Q: The target is a cupredoxin domain-containing protein from Lactobacillaceae.

Target sequence: MKLSALFHKTPKATIKDGQQTAHITVGEKGYEPATIELTANTSIKLVFNRTNDSMCMARVQGEHPAFDVELPLNQDVVVTLDGLTPGTYQYHCGMNMFHGQLVVK

Starting nanobody binder, numbered sequentially along the chain: QVQLVESGGGLVQAGGSLRLSCAASGSISRISIMGWYRQAPGKQREVVATSFTGGRTYYADSVKGRFTISRDNDKNTVDLQMNNLKPEDTADYYCRALIVISPTEFRAYWGQGTQVTVSS

Modelled complex:
């Protein structure tokens, strides 16, 4: 357990009109934020903005929830997904080198 | 308007086989992924198999070696061949697709479900 992690708040998606939105920058350090909290059983809008021109970051992929999305540079890409049950869900870049996670409560 | 329609469910004895099919129709420019989920009574919905862009597949551990997903991009269909079925495979099976609305917008859609019952 890292002591610094005890004081760090996981960013939360914002909810409006029954839909939650999470903004994720795809940058030099990978996904920012790398972990984001979502509300269970609520539709999810992931908004990716890629600023890193590496080939790995040209795609973002998840197995559960399943998605596979191309990310052009410097454009907001919106992925609208069904709601998820409580749990932790992973996604990654096209070469599986950078990872992000969705913590659903 | 996009619709996903499943077919092929039914009652089968343990050890038997079924083939599920799902067709996507409506205003569709491109489909990124198609796949199958299932939900048994009283349980959470779980992924069964996914066909990704480019032909890569994913299978849940519980179905590996028994189930095969195949996709036809010309027909916008995805099939699930289920072999060596077990009573624990009994569930409602749902088709799911991630559809490309535009180069910057992707949206998930679900079918209505088809029931598979595996008797011992």
């Amino acid at each position: 357990m890292k002591l610094s992690a005890l004081f760090h708040k996981t960013p939360k998606a914002t909810i409006k009109d029954g839909q939650q939105t999470a903004h994720i920058t795809v940058g030099e350090k990978g996904y920012e934020p790398a972990t984001i909290e979502l509300t269970a059983n609520t539709s999810i809008k992931l908004v990716f903005n890629r600023t890193n021109d590496s080939m790995c970051m040209a795609r973002v992929q998840g197995e559960h929830p399943a998605f596979d999305v191309e990310l052009p540079l410097n454009q907001d890409v919106v992925v609208t997904l069904d709601g998820l049950t409580p749990g932790t869900y992973q996604y990654h870049c096209g070469m599986n080198m950078f990872h992000g996670q969705l913590v659903v409560k | 308007q996009v619709q996903l329609v499943e077919s092929g469910g039914g009652l089968v004895q343990a050890g038997g086989s079924l083939r599920l099919s799902c067709a996507a129709s409506g205003s569709i420019s491109r489909i990124s992924i198609m796949g199958w989920y299932r939900q048994a009574p009283g349980k959470q919905r779980e992924v069964v198999a996914t066909s990704f862009t480019g032909g890569r597949t994913y299978y849940a551990d519980s179905v590996k070696g028994r189930f095969t997903i195949s996709r036809d991009n010309d027909k916008n269909t995805v099939d699930l061949q289920m072999n060596n079925l077990k009573p624990e495979d009994t569930a409602d099976y749902y088709c799911r697709a991630l559809i490309v609305i535009s180069p910057t917008e992707f949206r998930a859609y679900w079918g209505q479900g088809t029931q598979v019952t595996v008797s011992s």

A: All structures and binding changes here are computational predictions, not measurements.

Q: Would you expect the binder edits T104K+E105V to destabilise the complex?

A: Yes, the complex is likely destabilised, so the starting nanobody remains the parent sequence. In CDR3, lysine at 104 keeps threonine's contact with the target's V77 and its backbone hydrogen bond to V78, and adds packing and a hydrogen bond with Q75. Binder position 105 only grazes the target's V78 either way. These contacts do not explain the loss.

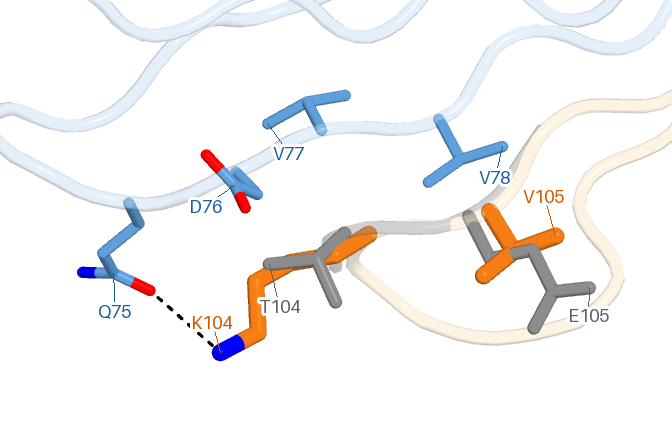
T104K+E105V beside the target's Q75, V77 and V78, with old side chains gray, new ones orange and target residues blue. Only one of the repeated predictions is pictured each time, with dashes for its possible hydrogen bonds; the text counts only contacts that most of the models share.

Q: Does T50H+E105V weaken or strengthen binding to the target?

A: It is predicted to weaken binding greatly. In CDR2, T50 hardly reaches the target's A66, whereas histidine rests against it and hydrogen bonds to the E63 backbone. The binder's Y37 and R56 gain contacts, but its R30 loses a salt bridge to target E70 and its F52 comes off target E63. The larger side chain may shift the interface, though E105V, still marginal to it, could contribute.

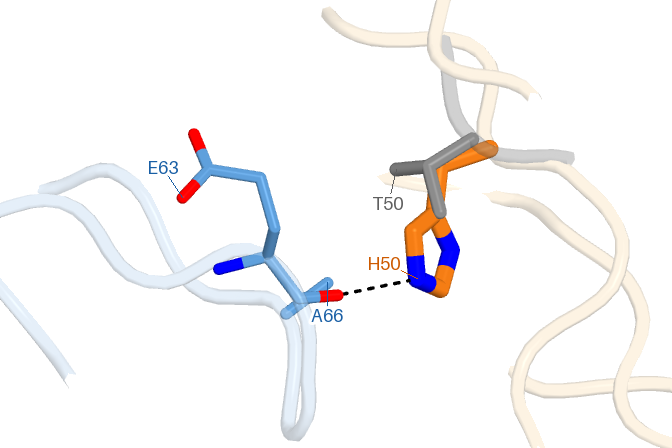
T50H with the target's E63 and A66.

Q: Predict the outcome of P103Q+F106Y on complex formation.

A: Complex formation is predicted to be favoured, and this mutant becomes the parent sequence. In CDR3, tyrosine at 106 preserves phenylalanine's packing against the target's V69, V77 and V79 and adds a hydrogen bond to the E70 backbone. A hydroxyl-bearing ring suits a hydrophobic patch with a polar rim. Binder position 103 makes only glancing contacts before and after, so tyrosine is the likelier contributor, although the edits are not separated.

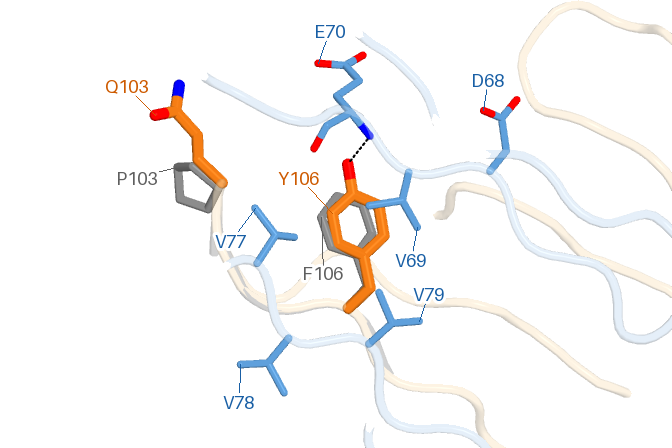
P103Q+F106Y with the target's V69, E70, V77 and V79.

Q: Tell me whether S32Y+L98V binds better or worse than the parent sequence.

A: Far worse, by prediction. In the parent sequence, S32 in CDR1 hydrogen bonds to the backbone of the target's D68, and L98 in CDR3 lies against the target's F67. The mutant cannot be placed reliably, so its contacts are unknown. Tyrosine might crowd the space serine fits, or valine might fall short of F67.

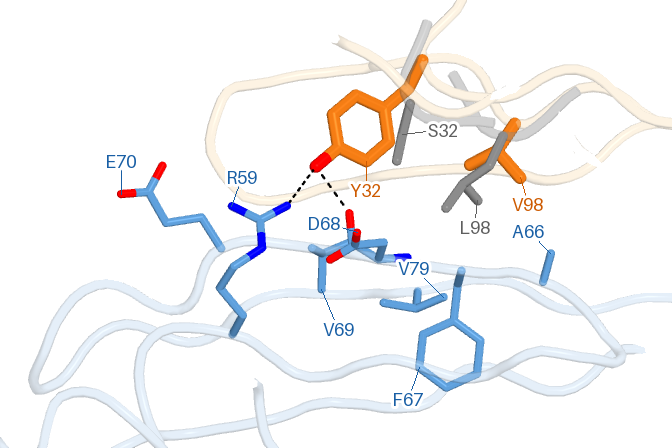
S32Y+L98V with the target's A66, F67, D68 and V69.

Q: Would you expect F52M+Y106F to destabilise the complex?

A: Yes, it is likely destabilised by a wide margin. Phenylalanine at 106 still covers the target's valines but cannot hydrogen bond to the E70 backbone. In CDR2, F52 skims the target's G62 and D68, and methionine skims only D68. The result fits a useful role for the tyrosine hydroxyl, though losing the ring at 52 may also matter.

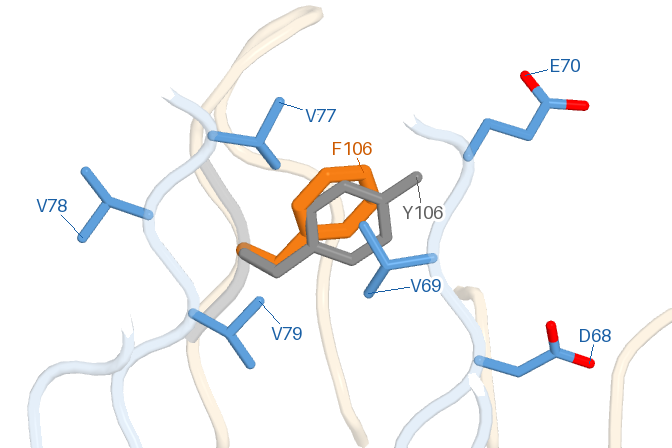
Y106F with the target's V69, E70, V77 and V79.

Q: Does T50S+A108G weaken or strengthen binding?

A: Neither; predicted binding is about steady, and the parent sequence stays. Serine at 50, like threonine, just brushes the target's A66. Glycine at 108 in CDR3 keeps the backbone hydrogen bond to target T80 but gives up alanine's contact with L81. Meanwhile the binder's Y37 gains a hydrogen bond to the backbone of target A66. These changes may be minor, or may cancel.

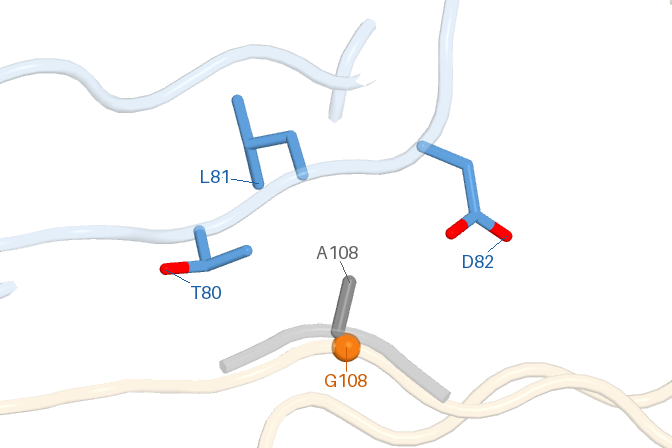
A108G with the target's T80, L81 and D82.

Q: What do you predict F52Y+L98S does to complex formation?

A: Complex formation is predicted to be strongly disfavoured. Tyrosine at 52 makes fuller contact with the target's D68 than phenylalanine does, but serine at 98 loses leucine's hold on target F67. The binder's T104 and A108 also lose their packing against target V77 and L81. Replacing a hydrophobic side chain with a small polar one plausibly loosens CDR3 along its length.

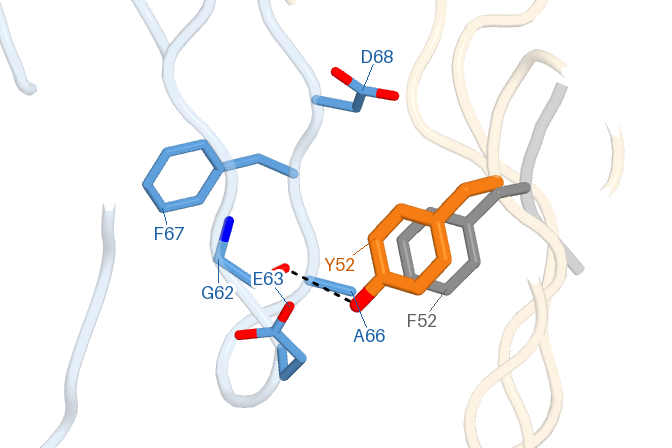
F52Y with the target's G62, E63, A66 and D68.

Q: Does T104W+A108H leave binding better or worse than the parent sequence?

A: Worse, as modelled. Tryptophan at 104 extends threonine's contact with the target's V77 to P72 and Q75, and the binder's E105 settles against target V78. Histidine at 108 retains alanine's contacts and adds a hydrogen bond to the backbone of target T80. The contacts leave the decline unexplained, and show that touching more of the target need not help.

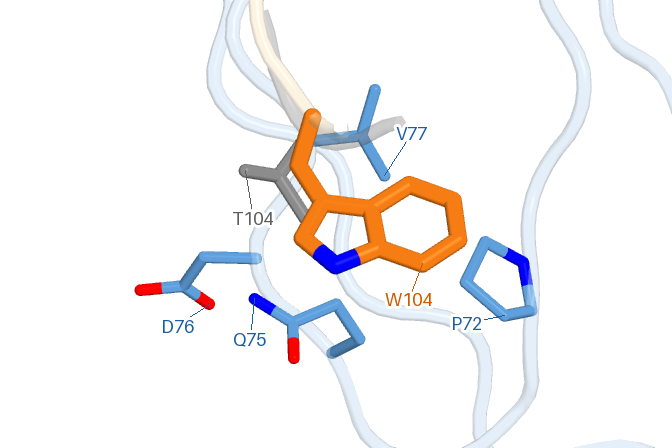
T104W with the target's P72, Q75 and V77.

Q: Would you expect F52W+Y106V to destabilise the complex?

A: Yes, it is likely destabilised. Valine at 106 keeps the backbone pairing with the target's V78 and T80 and the contact with V69, but loses V77, V79 and the hydrogen bond to E70. The binder's T104 also slips off target V77. Tryptophan at 52 gains packing against the target's E63 and D68, apparently too little to offset those losses.

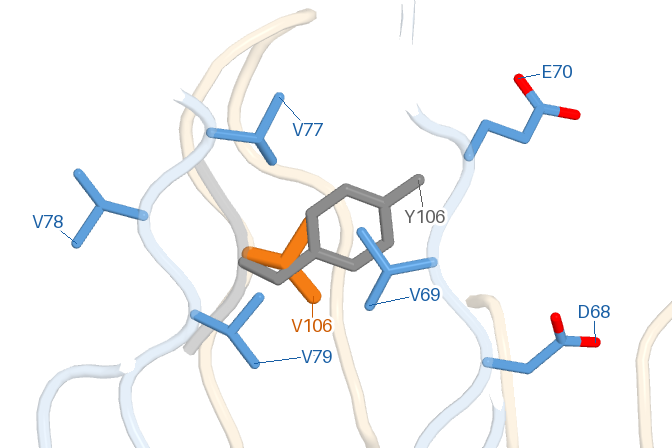
Y106V with the target's V69, E70, V77 and V79.

Q: Does I33V+T104V weaken or strengthen binding?

A: It is predicted to strengthen binding, and both edits enter the parent sequence. In CDR1, valine at 33 keeps isoleucine's contacts with the target's F67 and D68 but drops A66. At 104, valine replaces threonine's hydroxyl with a methyl, retains the backbone bond to target V78, and meets Q75 as well as V77. Valine favours strand geometry and may suit this partly nonpolar surface, but either edit could supply the gain.

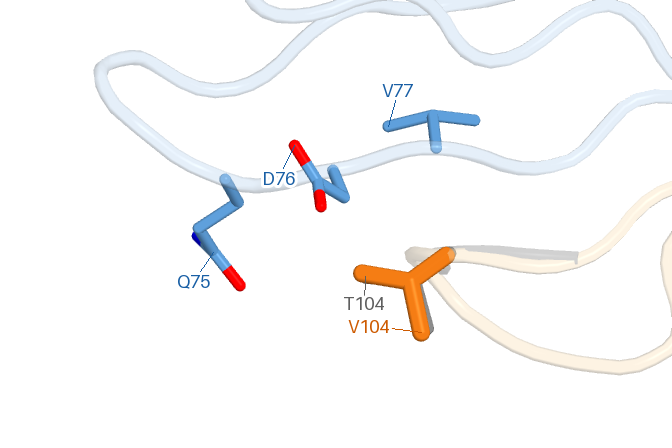
T104V with the target's Q75, D76 and V77.

Q: Predict the effect of T53K+V104W on complex formation.

A: It is predicted to leave complex formation about unaffected, so neither edit is kept. Position 53 in CDR2 only grazes the target's D68, and lysine forms no salt bridge there. Tryptophan at 104 adds the target's P72 to valine's contacts, and the binder's E105 again meets target V78. Bulk seems tolerated at 104 in this pairing, without clear benefit.

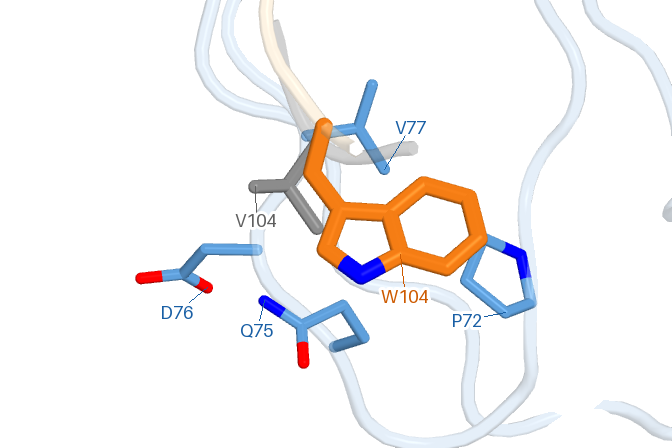
V104W with the target's P72, Q75 and V77.

Q: Tell me whether T50I+Y106F binds better or worse than the parent sequence.

A: Predicted binding is worse. Isoleucine at 50 presses against the target's E63 and A66, where threonine scarcely reaches A66. The binder's F52 shifts from target A66 to D68, while its Y37 gains a hydrogen bond and its Q44 loses one. Phenylalanine at 106 again forfeits the bond to the target's E70 backbone. Y106F has now fared poorly with different partners, which strengthens the case for the hydroxyl.

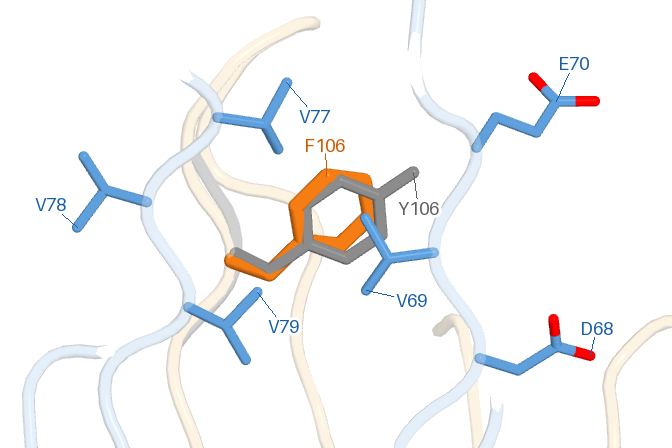
Y106F beside the target's E70 and its V69, V77 and V79.

Q: Would you expect F52Q+V104I to destabilise the complex?

A: Yes, the complex is likely less stable. In the current parent sequence, F52 lies against the target's loop residues E63 and A66, whereas glutamine contacts D68 instead. Isoleucine at 104 reproduces valine's contacts with the target's Q75, V77 and V78. That points tentatively to the lost aromatic packing, though isoleucine's extra bulk cannot be excluded.

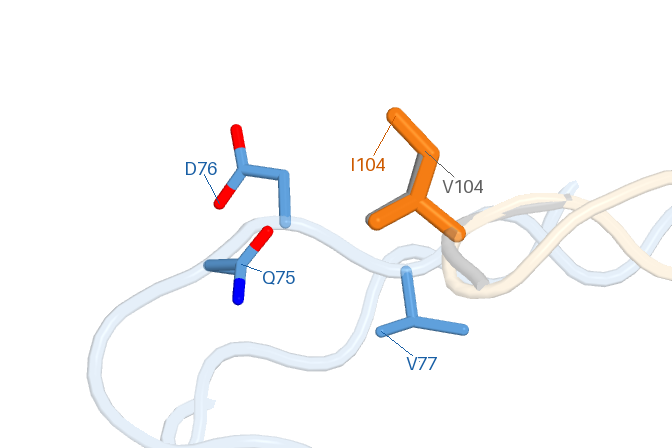
V104I with the target's Q75, D76 and V77.

Q: Does L98P+Y106R weaken or strengthen binding?

A: It is expected to weaken binding severely, and no dependable bound arrangement emerges. In the parent sequence, L98 covers the target's F67 and Y106 covers its valine patch. Proline restricts the backbone and removes an amide hydrogen, while arginine would bring charge to a hydrophobic surface. Either could disrupt the way CDR3 lies along the target.

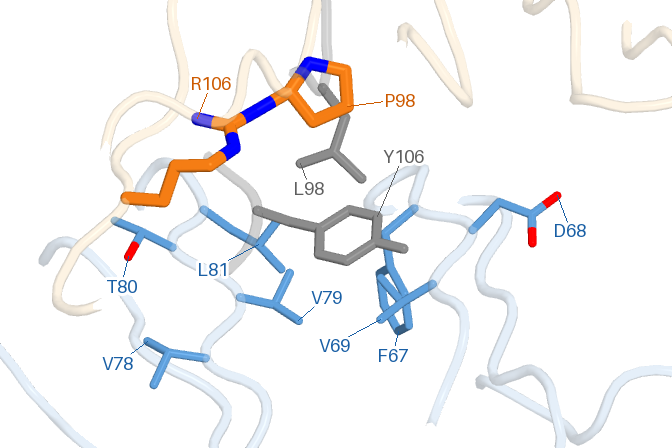
L98P+Y106R laid onto the parent sequence's pose, with the target's F67, V69, V79 and L81.

Q: What outcome do you predict for Y58P+L98H on complex formation?

A: Complex formation is predicted to be disfavoured. Histidine at 98 keeps contact with the target's F67 and adds a hydrogen bond to the T80 backbone, but the binder's V104 and Y106 lose their packing against target Q75 and V79. In CDR2, Y58 has no lasting contact, and proline merely brushes target E63. Histidine may fit less well than leucine, or proline may strain the nanobody itself.

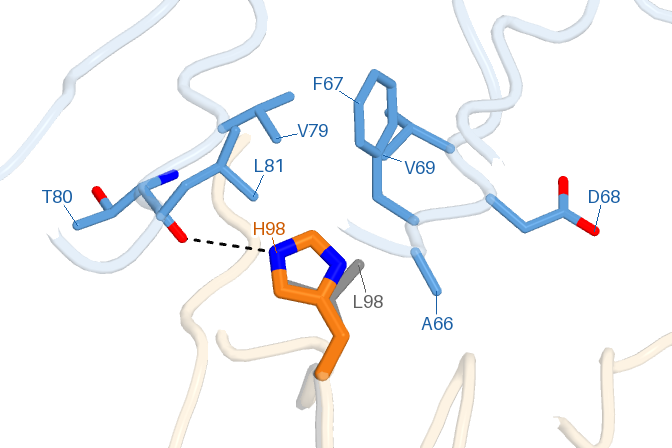
L98H with the target's F67, V79 and T80.

Q: Is R30K+Y106A better or worse at binding than the parent sequence?

A: Worse, by prediction. Alanine at 106 retains the backbone bonds to the target's V78 and T80 but none of tyrosine's side-chain contacts, and the binder's V104 comes away from target V77. In CDR1, lysine at 30 preserves the salt bridge to the target's E70 but sits near its positively charged R59. Lost packing and repulsion could both contribute.

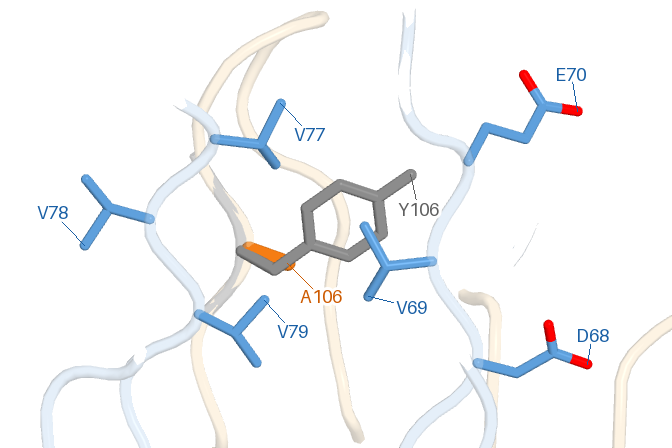
Y106A with the target's V69, E70, V77 and V79.

Q: Would you expect S29L+Q103P to destabilise the complex?

A: No, the complex is likely stabilised, and this mutant becomes the parent sequence. Neither serine nor leucine at 29 in CDR1 makes lasting target contact. The restored proline at 103, like glutamine, only skims the target's E70 and V77, and the binder's Q44 loses its contacts with target T85. The contacts do not account for the gain. An effect on loop shape or stiffness is possible.

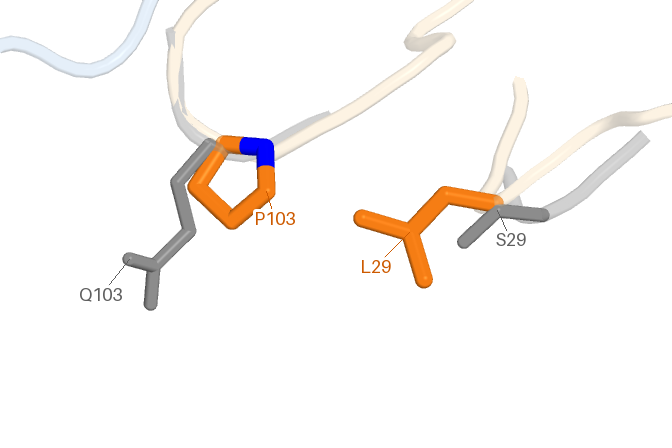
S29L+Q103P, with no target residue close enough to be drawn.

Q: Does E105R+Y106M weaken or strengthen binding?

A: It is predicted to weaken binding greatly. Methionine at 106 keeps the backbone pairing and reaches the target's V69 and V77, but loses V79 and the hydrogen bond to E70. Arginine reverses the charge at 105 while still hardly meeting target V78. The binder's V47 and Y58 gain contact with target H64. A flexible hydrophobic chain seems a poor substitute for tyrosine, though the charge reversal may share responsibility.

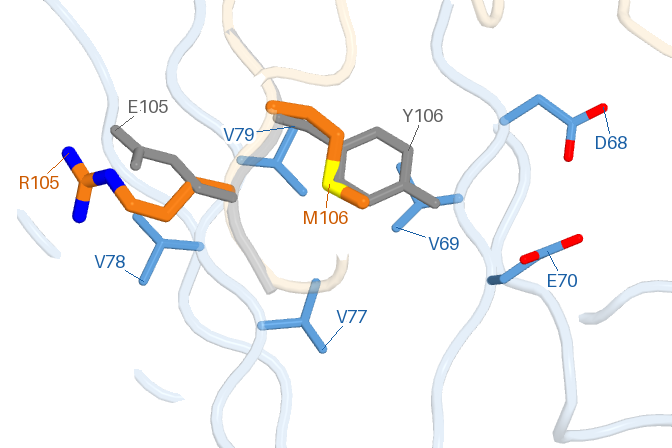
E105R+Y106M with the target's V69, E70, V77, V78 and V79.

Q: Which design comes out best overall?

A: The one carrying S29L+I33V+T104V+F106Y, with position 103 back at its original proline. It is predicted to bind far better than the starting nanobody, and its interface is modelled with confidence.

Final sequence: QVQLVESGGGLVQAGGSLRLSCAASGSILRISVMGWYRQAPGKQREVVATSFTGGRTYYADSVKGRFTISRDNDKNTVDLQMNNLKPEDTADYYCRALIVISPVEYRAYWGQGTQVTVSS

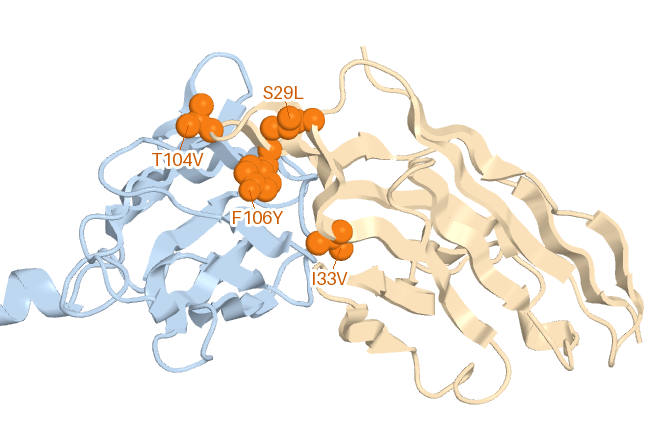
The whole final complex, with the target pale blue, the binder pale orange and side chains that differ from the start as orange spheres.

Q: What does this target want from a binder?

A: The predictions favour a CDR3 that pairs with the target's strand at V78 and T80 through the backbone of binder positions 104, 106 and 108. Because edits come in pairs, side-chain preferences are inferences. The clearest are tyrosine at 106, covering the target's V69, V77 and V79 while bonding to the E70 backbone, and leucine at 98 against target F67. Valines at binder positions 33 and 104 are favoured together, and a small residue suffices at 108.

Around that core, the favoured design keeps F52 against the target's E63 and A66, and S32 bonded to the backbone of target D68. Binder arginines R30, R56 and R96 pair with the target's acidic E70, E63 and D82, respectively.

The predictions argue against replacing the binder's Y106, L98 or F52, or enlarging its T50, since every mutant that does so fares worse. Extra contacts alone are no reason to keep an edit, especially when the existing hydrophobic packing loosens.